The target was the crossover junction endodeoxyribonuclease RusA, with this sequence: METVRLELPIPPLVNHYWRHITIKGTPRTLISARGRDFRKNVMQIVGDEKKALKIDSRVKVNVVVCPPDRRKRDIDGYLKALLDSLTHAGVWLDDEQVDSIYITRGEVVKGGKAVVEILPMEV

The starting binder was an antibody Fv, with these heavy and light chains: VH: EVQLVESGGGLMRPGGSLKLSCAASGFTFSNNGISWVRQTPEKRLEWVAYINFSGSKKYYADTEKGRFTISRDNAKNTLYLQLSSLKIEDTAMYYCVRPGGSGYSTYYWGQGTSVTVSS VL: DIKMTQSPSSMYASLGERVTFTCKASQDVEDDVSWFQQRPGKSPKTLIYRADYLADGVPSRFSGSGSGQDYSLTISSLEYEDMGVYFCLQYEERIRTFGGGTKLELK

Structure prediction before any mutation:
Amino acid sequence: METVRLELPIPPLVNHYWRHITIKGTPRTLISARGRDFRKNVMQIVGDEKKALKIDSRVKVNVVVCPPDRRKRDIDGYLKALLDSLTHAGVWLDDEQVDSIYITRGEVVKGGKAVVEILPMEV
Amino acid sequence: EVQLVESGGGLMRPGGSLKLSCAASGFTFSNNGISWVRQTPEKRLEWVAYINFSGSKKYYADTEKGRFTISRDNAKNTLYLQLSSLKIEDTAMYYCVRPGGSGYSTYYWGQGTSVTVSS
Amino acid sequence: DIKMTQSPSSMYASLGERVTFTCKASQDVEDDVSWFQQRPGKSPKTLIYRADYLADGVPSRFSGSGSGQDYSLTISSLEYEDMGVYFCLQYEERIRTFGGGTKLELK
Repeated sequence: METVRLELPIPPLVNHYWRHITIKGTPRTLISARGRDFRKNVMQIVGDEKKALKIDSRVKVNVVVCPPDRRKRDIDGYLKALLDSLTHAGVWLDDEQVDSIYITRGEVVKGGKAVVEILPMEV
Repeated sequence: EVQLVESGGGLMRPGGSLKLSCAASGFTFSNNGISWVRQTPEKRLEWVAYINFSGSKKYYADTEKGRFTISRDNAKNTLYLQLSSLKIEDTAMYYCVRPGGSGYSTYYWGQGTSVTVSS
Repeated sequence: DIKMTQSPSSMYASLGERVTFTCKASQDVEDDVSWFQQRPGKSPKTLIYRADYLADGVPSRFSGSGSGQDYSLTISSLEYEDMGVYFCLQYEERIRTFGGGTKLELK
């Protein structure tokens, strides 16, 4: 397959993607409002660019995260929201398929962004 | 070249069991999801089952209702389909099928193995 | 499972005619539709993928269109080699489903 390239808004950090609450003494994990908004935006972009490809092979993923400012952030903190949203948008079938991830901090960009490239594993 | 070779078909009575095999070569089998597809005598095509690259996820068409089991042995580059509680309507040519090409522009099909269920 | 209803089940057409096949999904399949040609004794061959992309090596007289639940395959000018059965396939869900097929015969 050819390389799949997407430019996305910056993902929320993992601690802002999930909401952990207790209902009647039972712990629950729900997607946060920020998580739902990000997922919706990813679905829109993937749909508009016709990239809901349902890839079913093992893939490599390269990510360049361009933060909105110079504050320190752990770059692996973006990955859960990013991978979950790509799975939900139907780019691939299951994030188990992601065999390697290469993530790099890019330049500061107003509003932030993430550039994602998806490549096949070696045939 | 990509090759998929099915075997294990035969003539069965209703209620019987049969295990189909598909030997894969010419590509990295363990990197790819793969499916069983059947073509009935009426020439209808039915997607029977899918298994992901690792075997951790398996999906079945509603029509078999838990009678079939898909599996794979990545060390042997082999896909399997266990058919159980066979019915006359399971009569078909069974193919293993792998999507390929850029954006699913090509599908790789085996030659098929014939399963006939009759009383 | 998503149902694909394909019509007509068979048709006759003359060389040079424009021929259109239709396929209706039971729900929105978001352009995840392929079209296949199966010649007698052969495995199906992809003509169109992602609703309107032409597969490599397929003549430009073939085209696909549609969105949502309604999809079509068109042959702009029928040739003798186009005889066979045509199938649509949805792959929006993890288990794929075919339409019932349309047999194309030349007059």

Nothing here was measured; every structure and every outcome was a computed prediction.

We begin with heavy-chain S54E, numbering sequentially along each chain. This edit rendered the binder less sticky, in the prediction, than the starting design. The serine had donated a hydrogen bond to target E96, and with glutamate there the complex could not be modelled reliably. Setting one negative charge beside another was a likely cause. The starting design remained the template, meaning the best design so far, on which each new variant was built.

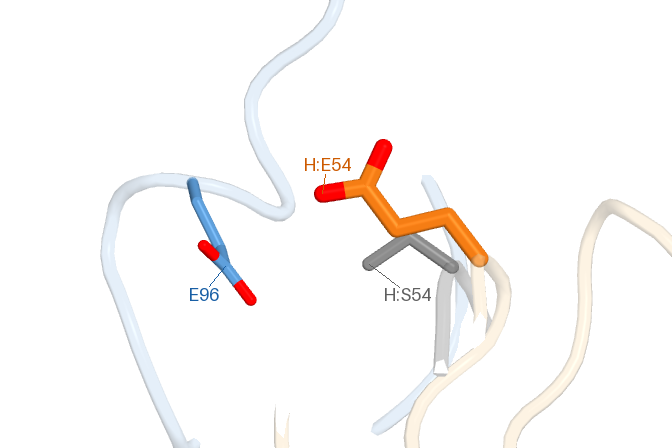
Heavy-chain S54E beside target E96, with the old side chain in gray, the new one in orange and the target in blue. Here and below, any dashes link polar atoms that lie close in one sampled model; the text goes by what most predictions agree on, which may be fewer bonds.

Grafting heavy-chain N31Y onto the template greatly loosened its predicted grip. This CDR-H1 asparagine had lain against target R58 and hydrogen-bonded to it through both backbone and side chain. The variant had no dependable docking, so we can only infer that a bulky ring did not suit such a close polar fit.

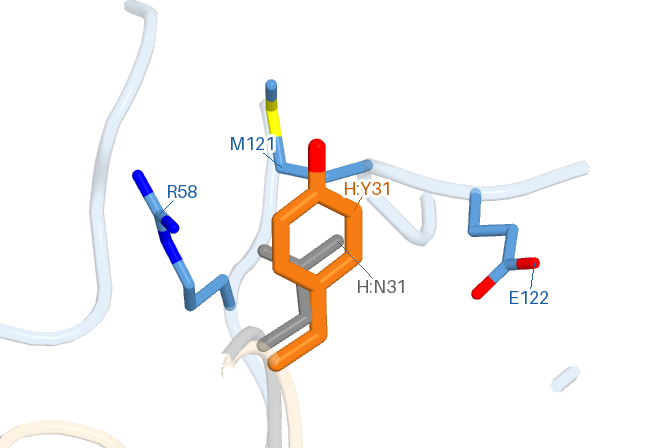
Heavy-chain N31Y with target R58, M121 and E122.

In the same loop, heavy-chain T28I left predicted affinity about where it was. Threonine had only grazed target E122, whereas isoleucine rested against target V123. That small hydrophobic contact brought no clear benefit, and the edit was not kept.

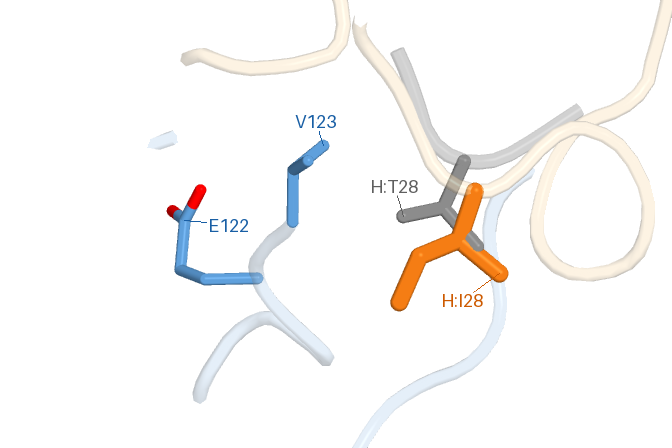
Heavy-chain T28I near target E122 and V123.

The next variant paired heavy-chain G33K and F53V, and the model said they weakened the interface severely. Heavy-chain G33 had made a backbone-to-backbone hydrogen bond with target D56, while F53, in CDR-H2, had covered target R58, E96 and Q97. No trustworthy arrangement emerged afterward. Lysine may have crowded the backbone approach, and valine may have been too small to replace the ring, but the two effects could not be separated.

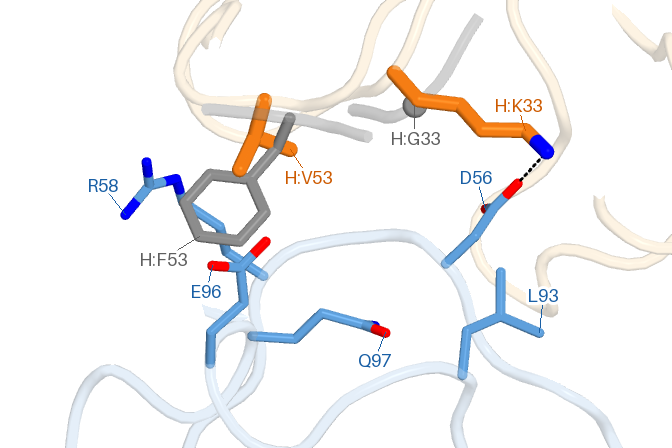
Heavy-chain F53V and G33K among target D56, R58, L93, E96 and Q97.

The complex bearing heavy-chain N31Y, S56R and S102G with light-chain D32E was predicted to be far looser than the template's. Heavy-chain S56 had hydrogen-bonded to target E96, heavy-chain S102 had brushed target M1 and E2, and light-chain D32 had formed a salt bridge with target K54. The new geometry was too uncertain to read. N31Y had already been damaging alone and could have sufficed here, so we learned little about its companions.

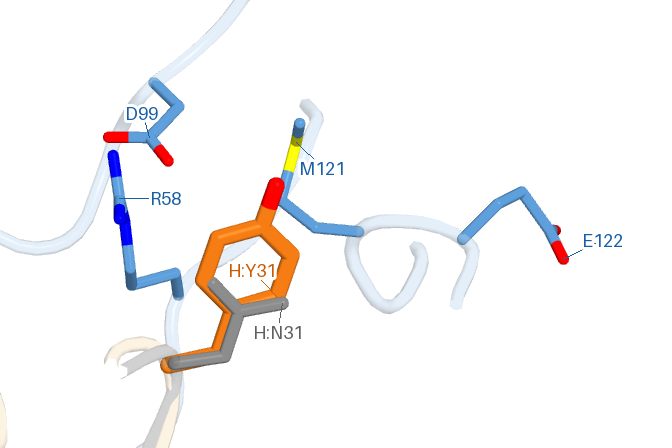
Heavy-chain N31Y with target R58, D99, M121 and E122.

Heavy-chain S30Y, N32Y and F53Y, together with light-chain Y53E, made the modelled binder much less sticky. Of the original residues, only heavy-chain F53 had packed substantially. Heavy-chain S30 had skimmed target R58, heavy-chain N32 target D56 and S57, and light-chain Y53 target K50. The variant could not be placed with confidence. Perhaps the added bulk crowded the neighboring hydrogen bonds, though no single edit could be blamed. The template stayed as it was.

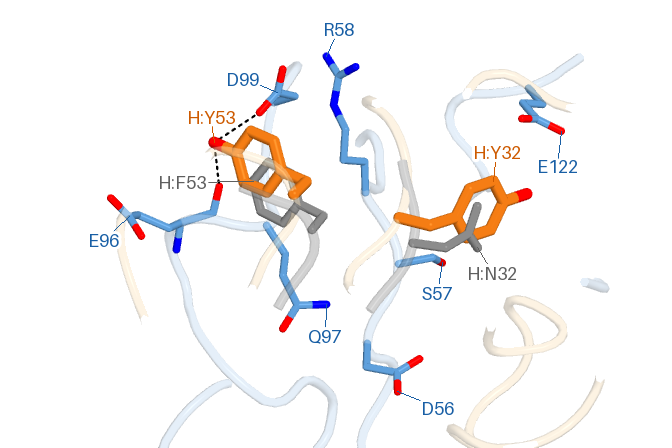
Heavy-chain F53Y and N32Y amid target residues including D56, S57, R58, E96 and Q97.

Over in CDR-H3, heavy-chain P99Y improved predicted affinity. Proline had made only glancing contact with target D56, but tyrosine reached the backbone of target L53 and hydrogen-bonded to it. A long side chain with a polar tip plausibly suited a backbone group that proline could not engage. Nearby, heavy-chain Y104 gave up its hold on target K54 and settled against target M1 and L53, while heavy-chain K57 added packing with target D94. This variant became the template.

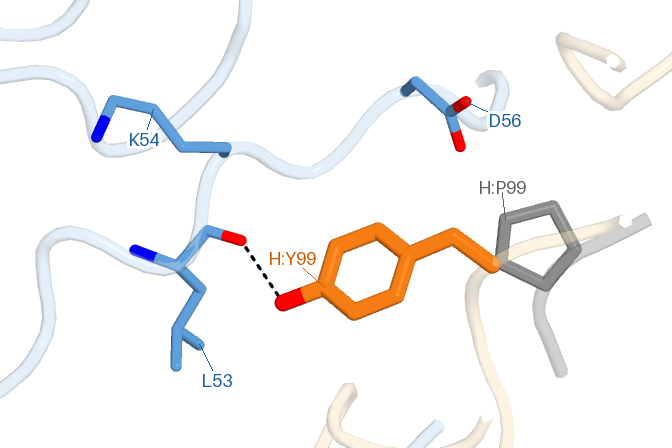
Heavy-chain P99Y with target L53, K54 and D56.

Grafting heavy-chain S56F and light-chain E30R, D32N and R94K onto that template improved its computed grip. Yet much was lost. Heavy-chain F56 lacked the serine's hydrogen bond to target E96, light-chain N32 lacked the salt bridge to target K54, and light-chain K94 no longer bonded to the backbone of target L53's distant neighbor in sequence, L93. Heavy-chain Y104 also lost hydrogen bonds to target D56 and S57.

In exchange, light-chain R30 reached the target where glutamate had not, lying against target M43 and bonding to the backbone of target A89, although its positive charge came close to that of target K54. Light-chain E92 gained a backbone hydrogen bond to that same lysine. These contacts did not readily explain the net gain, and all four edits were carried forward as a group.

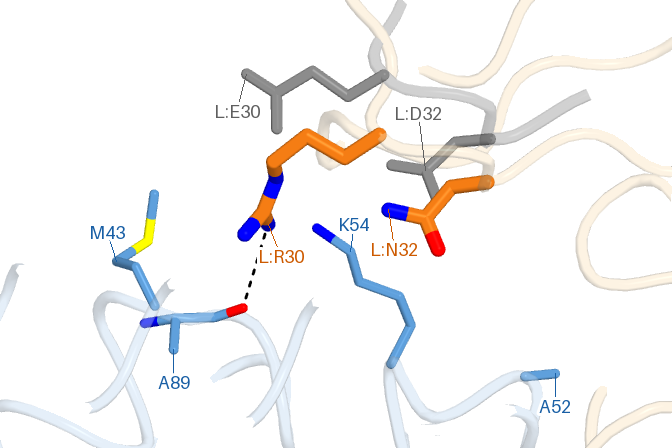
Light-chain E30R and D32N with target M43, A52, K54 and A89.

Heavy-chain F53K and Y99N, the model said, weakened the interface drastically. Two aromatic rings went at once, the first from target R58, E96 and Q97, the second from target L53 and K54, and no reliable complex resulted. Lysine may have been repelled by target R58, and asparagine was probably too short to reach where tyrosine had. Neither edit was kept.

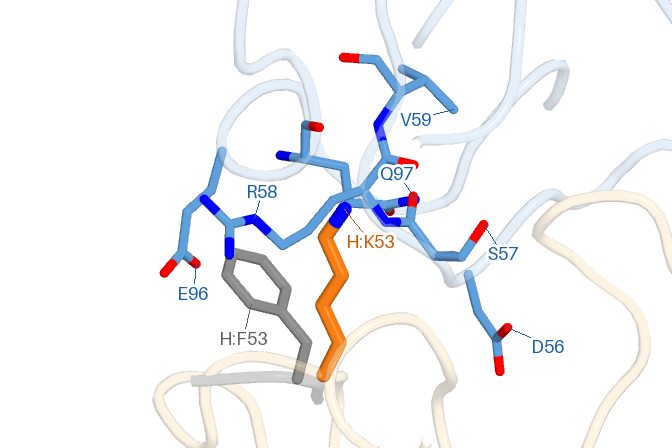
Heavy-chain F53K, laid onto the earlier design's pose, with target residues including R58, E96 and Q97.

With light-chain Y49I and Y91F, the complex was expected to be about as tight as the template's. Light-chain position 49, in the framework, had no lasting target contact before or after. In CDR-L3, phenylalanine leaned on target K54 just as tyrosine had, suggesting that the hydroxyl was dispensable there. Contacts elsewhere came and went without net benefit, and the template was retained.

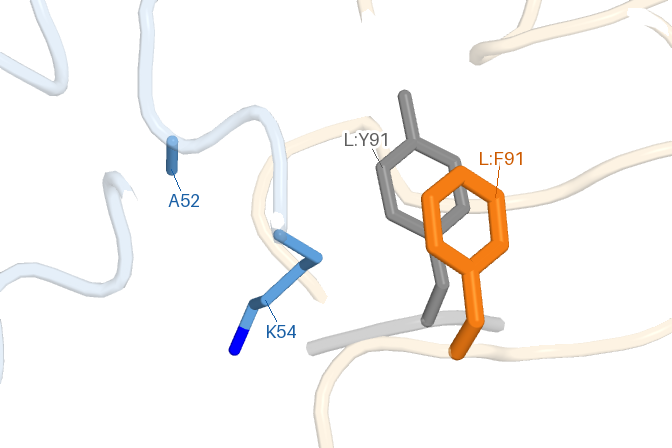
Light-chain Y91F beside target A52 and K54.

Back in CDR-H2, heavy-chain Y50T sharply weakened predicted affinity. Tyrosine had hydrogen-bonded to target D56 and packed against target L93, and threonine made no stable contact at all. It still had a hydroxyl, but apparently lacked the reach. Heavy-chain Y99 also lost its bond to the backbone of target L53, and contacts gained elsewhere did not compensate.

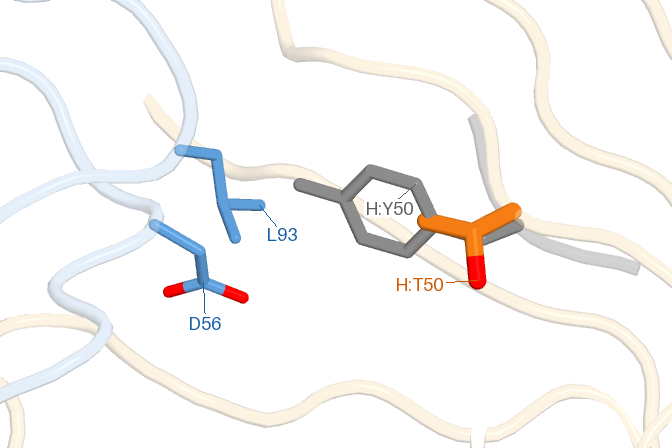
Heavy-chain Y50T with target D56 and L93.

Putting light-chain E92D onto the template left its modelled grip essentially unchanged. This position bonded to target K54 through its own backbone, which presumably explained why a shorter side chain was tolerated. Light-chain R30 lost its bond to target A89 and light-chain D31 its salt bridge to target K50, at no evident cost. The edit was set aside.

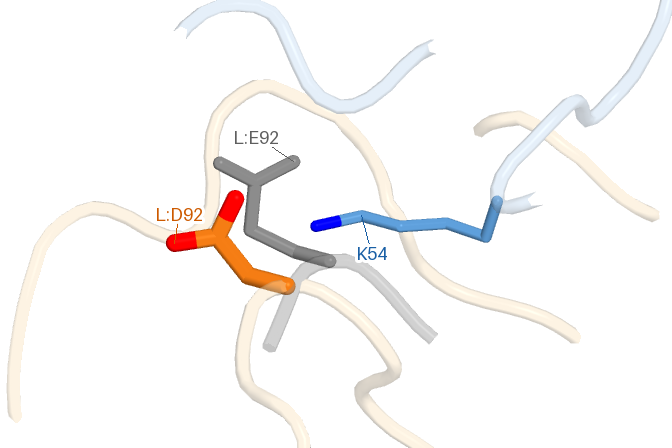
Light-chain E92D next to target K54.

For light-chain N32L and E92Y, the model reported a stronger interface. Asparagine had scarcely met target A52 and K54, whereas leucine packed against target A52, a natural pairing of nonpolar side chains. Tyrosine preserved the backbone hydrogen bond to target K54. Light-chain R30 lost its bond to target A89, but also its unfavorable closeness to target K54.

Farther away, heavy-chain T28 and N32 gained hydrogen bonds to the backbone of target E122, and heavy-chain N31 to that of target M121. The benefit may therefore have come partly from how the whole Fv was seated. Neither edit was tested alone, and both entered the template.

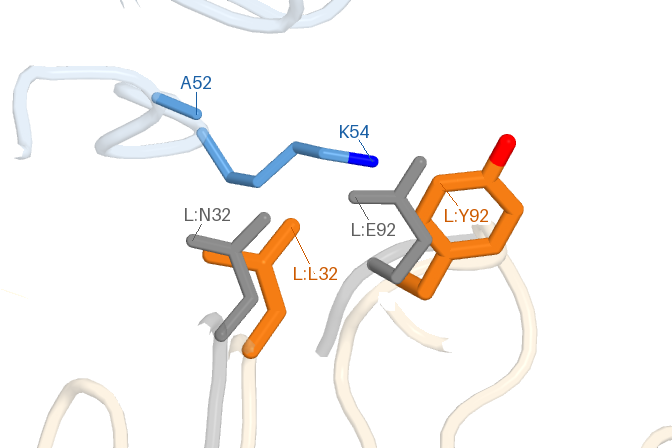
Light-chain N32L and E92Y with target A52 and K54.

Heavy-chain S102F rendered the binder far less sticky in the prediction. Serine had just brushed the target's N-terminus. Phenylalanine made a backbone hydrogen bond to target E2 and pressed against a broad patch, including target V4, I55, V59, I118 and P120. Meanwhile, heavy-chain T28 and N32 lost their bonds to target E122, and T28 came away from target V123. Making room for the ring may have disturbed the target's C-terminal segment, at a cost the extra packing could not repay.

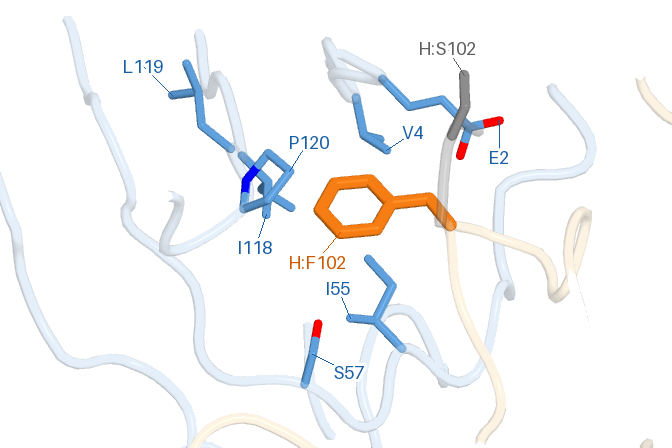
Heavy-chain S102F, with the old binder laid onto the new pose, among target residues including E2, V4, I55, I118 and P120.

Grafting on heavy-chain S54D, F56W, Y99L and S102T loosened the predicted grip a great deal. Aspartate lost the serine's hydrogen bond to target E96, again putting an acid near an acid, and tryptophan found no steady partner. Leucine could not reproduce the tyrosine's bond to target L53, and threonine only skimmed target E2. Heavy-chain N32 also stopped packing against target E122. S54D and Y99L were reasonable suspects, but this variant isolated neither.

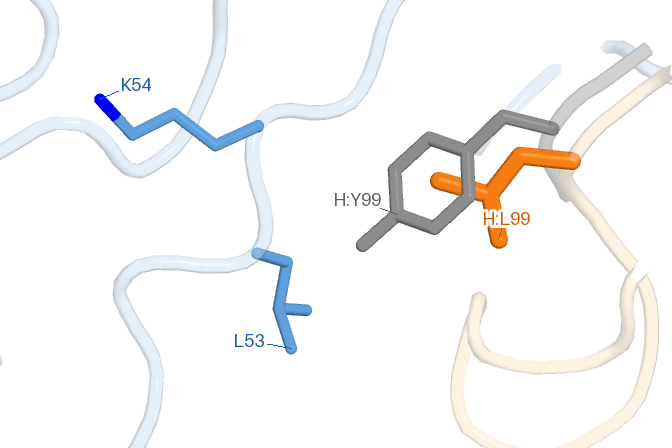
Heavy-chain Y99L beside target L53 and K54.

On its own, heavy-chain Y99F greatly weakened predicted affinity. Only a hydroxyl was removed, but the hydrogen bond to the backbone of target L53 went with it, and the ring lay against target D56 instead of K54. Heavy-chain Y104 shifted its contacts toward target E2 and V4, and heavy-chain T28 let go of target E122 and V123. The hydroxyl thus seemed to anchor the ring and help position its surroundings. Tyrosine stayed.

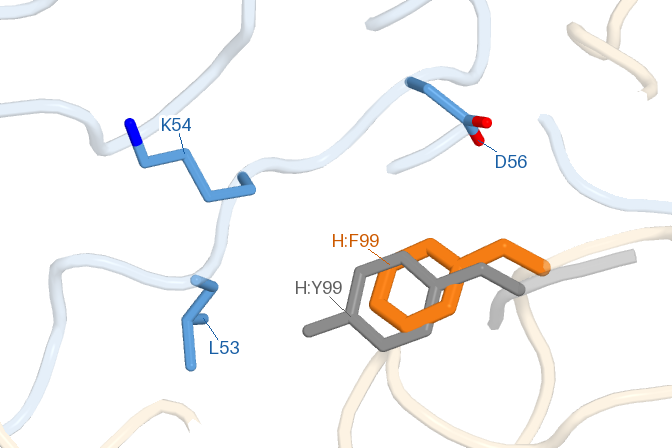
Heavy-chain Y99F with target L53, K54 and D56.

Light-chain R50E, according to the model, left the interface far weaker. This CDR-L2 arginine had hydrogen-bonded to the backbone of target K50 and stretched along target K50 and L53. Glutamate kept only the packing with K50, and the CDR-H1 bonds to the backbone of target M121 and E122 disappeared too. You might have expected an acid to suit a nearby lysine, but no salt bridge formed. The site seemed to need a long hydrogen-bond donor, and the edit was dropped.

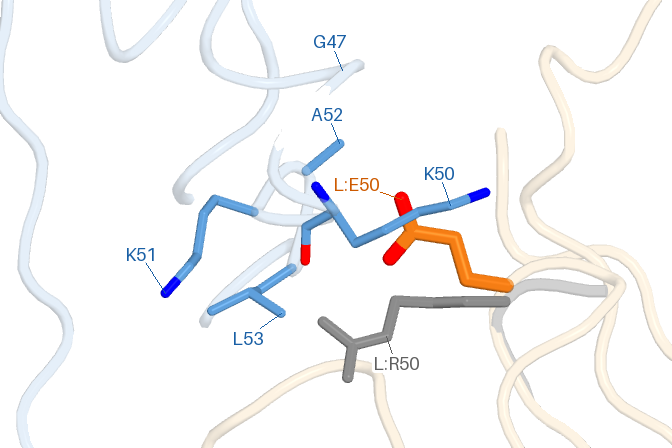
Light-chain R50E with target G47, K50, K51, A52 and L53.

The best design overall was therefore the template that carried heavy-chain S56F and P99Y with light-chain E30R, D32L (by way of asparagine), E92Y and R94K. It was predicted to bind far better than the starting design, and its interface was modelled with confidence.

This was its sequence: VH: EVQLVESGGGLMRPGGSLKLSCAASGFTFSNNGISWVRQTPEKRLEWVAYINFSGFKKYYADTEKGRFTISRDNAKNTLYLQLSSLKIEDTAMYYCVRYGGSGYSTYYWGQGTSVTVSS VL: DIKMTQSPSSMYASLGERVTFTCKASQDVRDLVSWFQQRPGKSPKTLIYRADYLADGVPSRFSGSGSGQDYSLTISSLEYEDMGVYFCLQYYEKIRTFGGGTKLELK

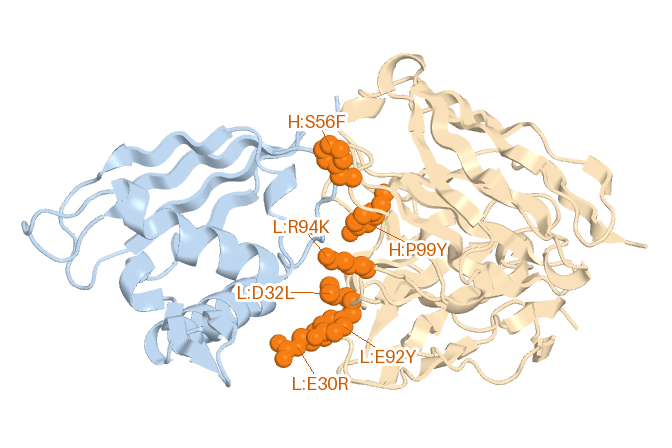
The whole final complex, with the target in pale blue, the binder in pale orange and the side chains that differ from the start as orange spheres.

So what did this target want from a binder? Along target K50 to R58, the predictions favored hydrogen bonds to the backbone, supported by packing. The clearest cases were tyrosine at heavy-chain 99, complete with its hydroxyl, asparagine at heavy-chain 31 and arginine at light-chain 50. Tyrosine at heavy-chain 50, spanning target D56 and L93, was also strongly favored. Heavy-chain G33 and Y104 bonded to the same stretch, although neither was tested alone.

Around target D94 to Q97, the favored design kept hydrogen-bond donors at heavy-chain 52 and 54, phenylalanine at 53 and lysine at 57. It held target E122 with heavy-chain T28, N32, R98 and G101. Near target A52 and K54, it paired leucine at light-chain 32 with tyrosine at 92, beside an aromatic ring at 91.

The predictions argued against acids at heavy-chain 54 and light-chain 50, against large rings at heavy-chain 31 and 102, and against trimming the tyrosines at heavy-chain 50 and 99. They favored added packing only when the surrounding network of backbone hydrogen bonds largely survived.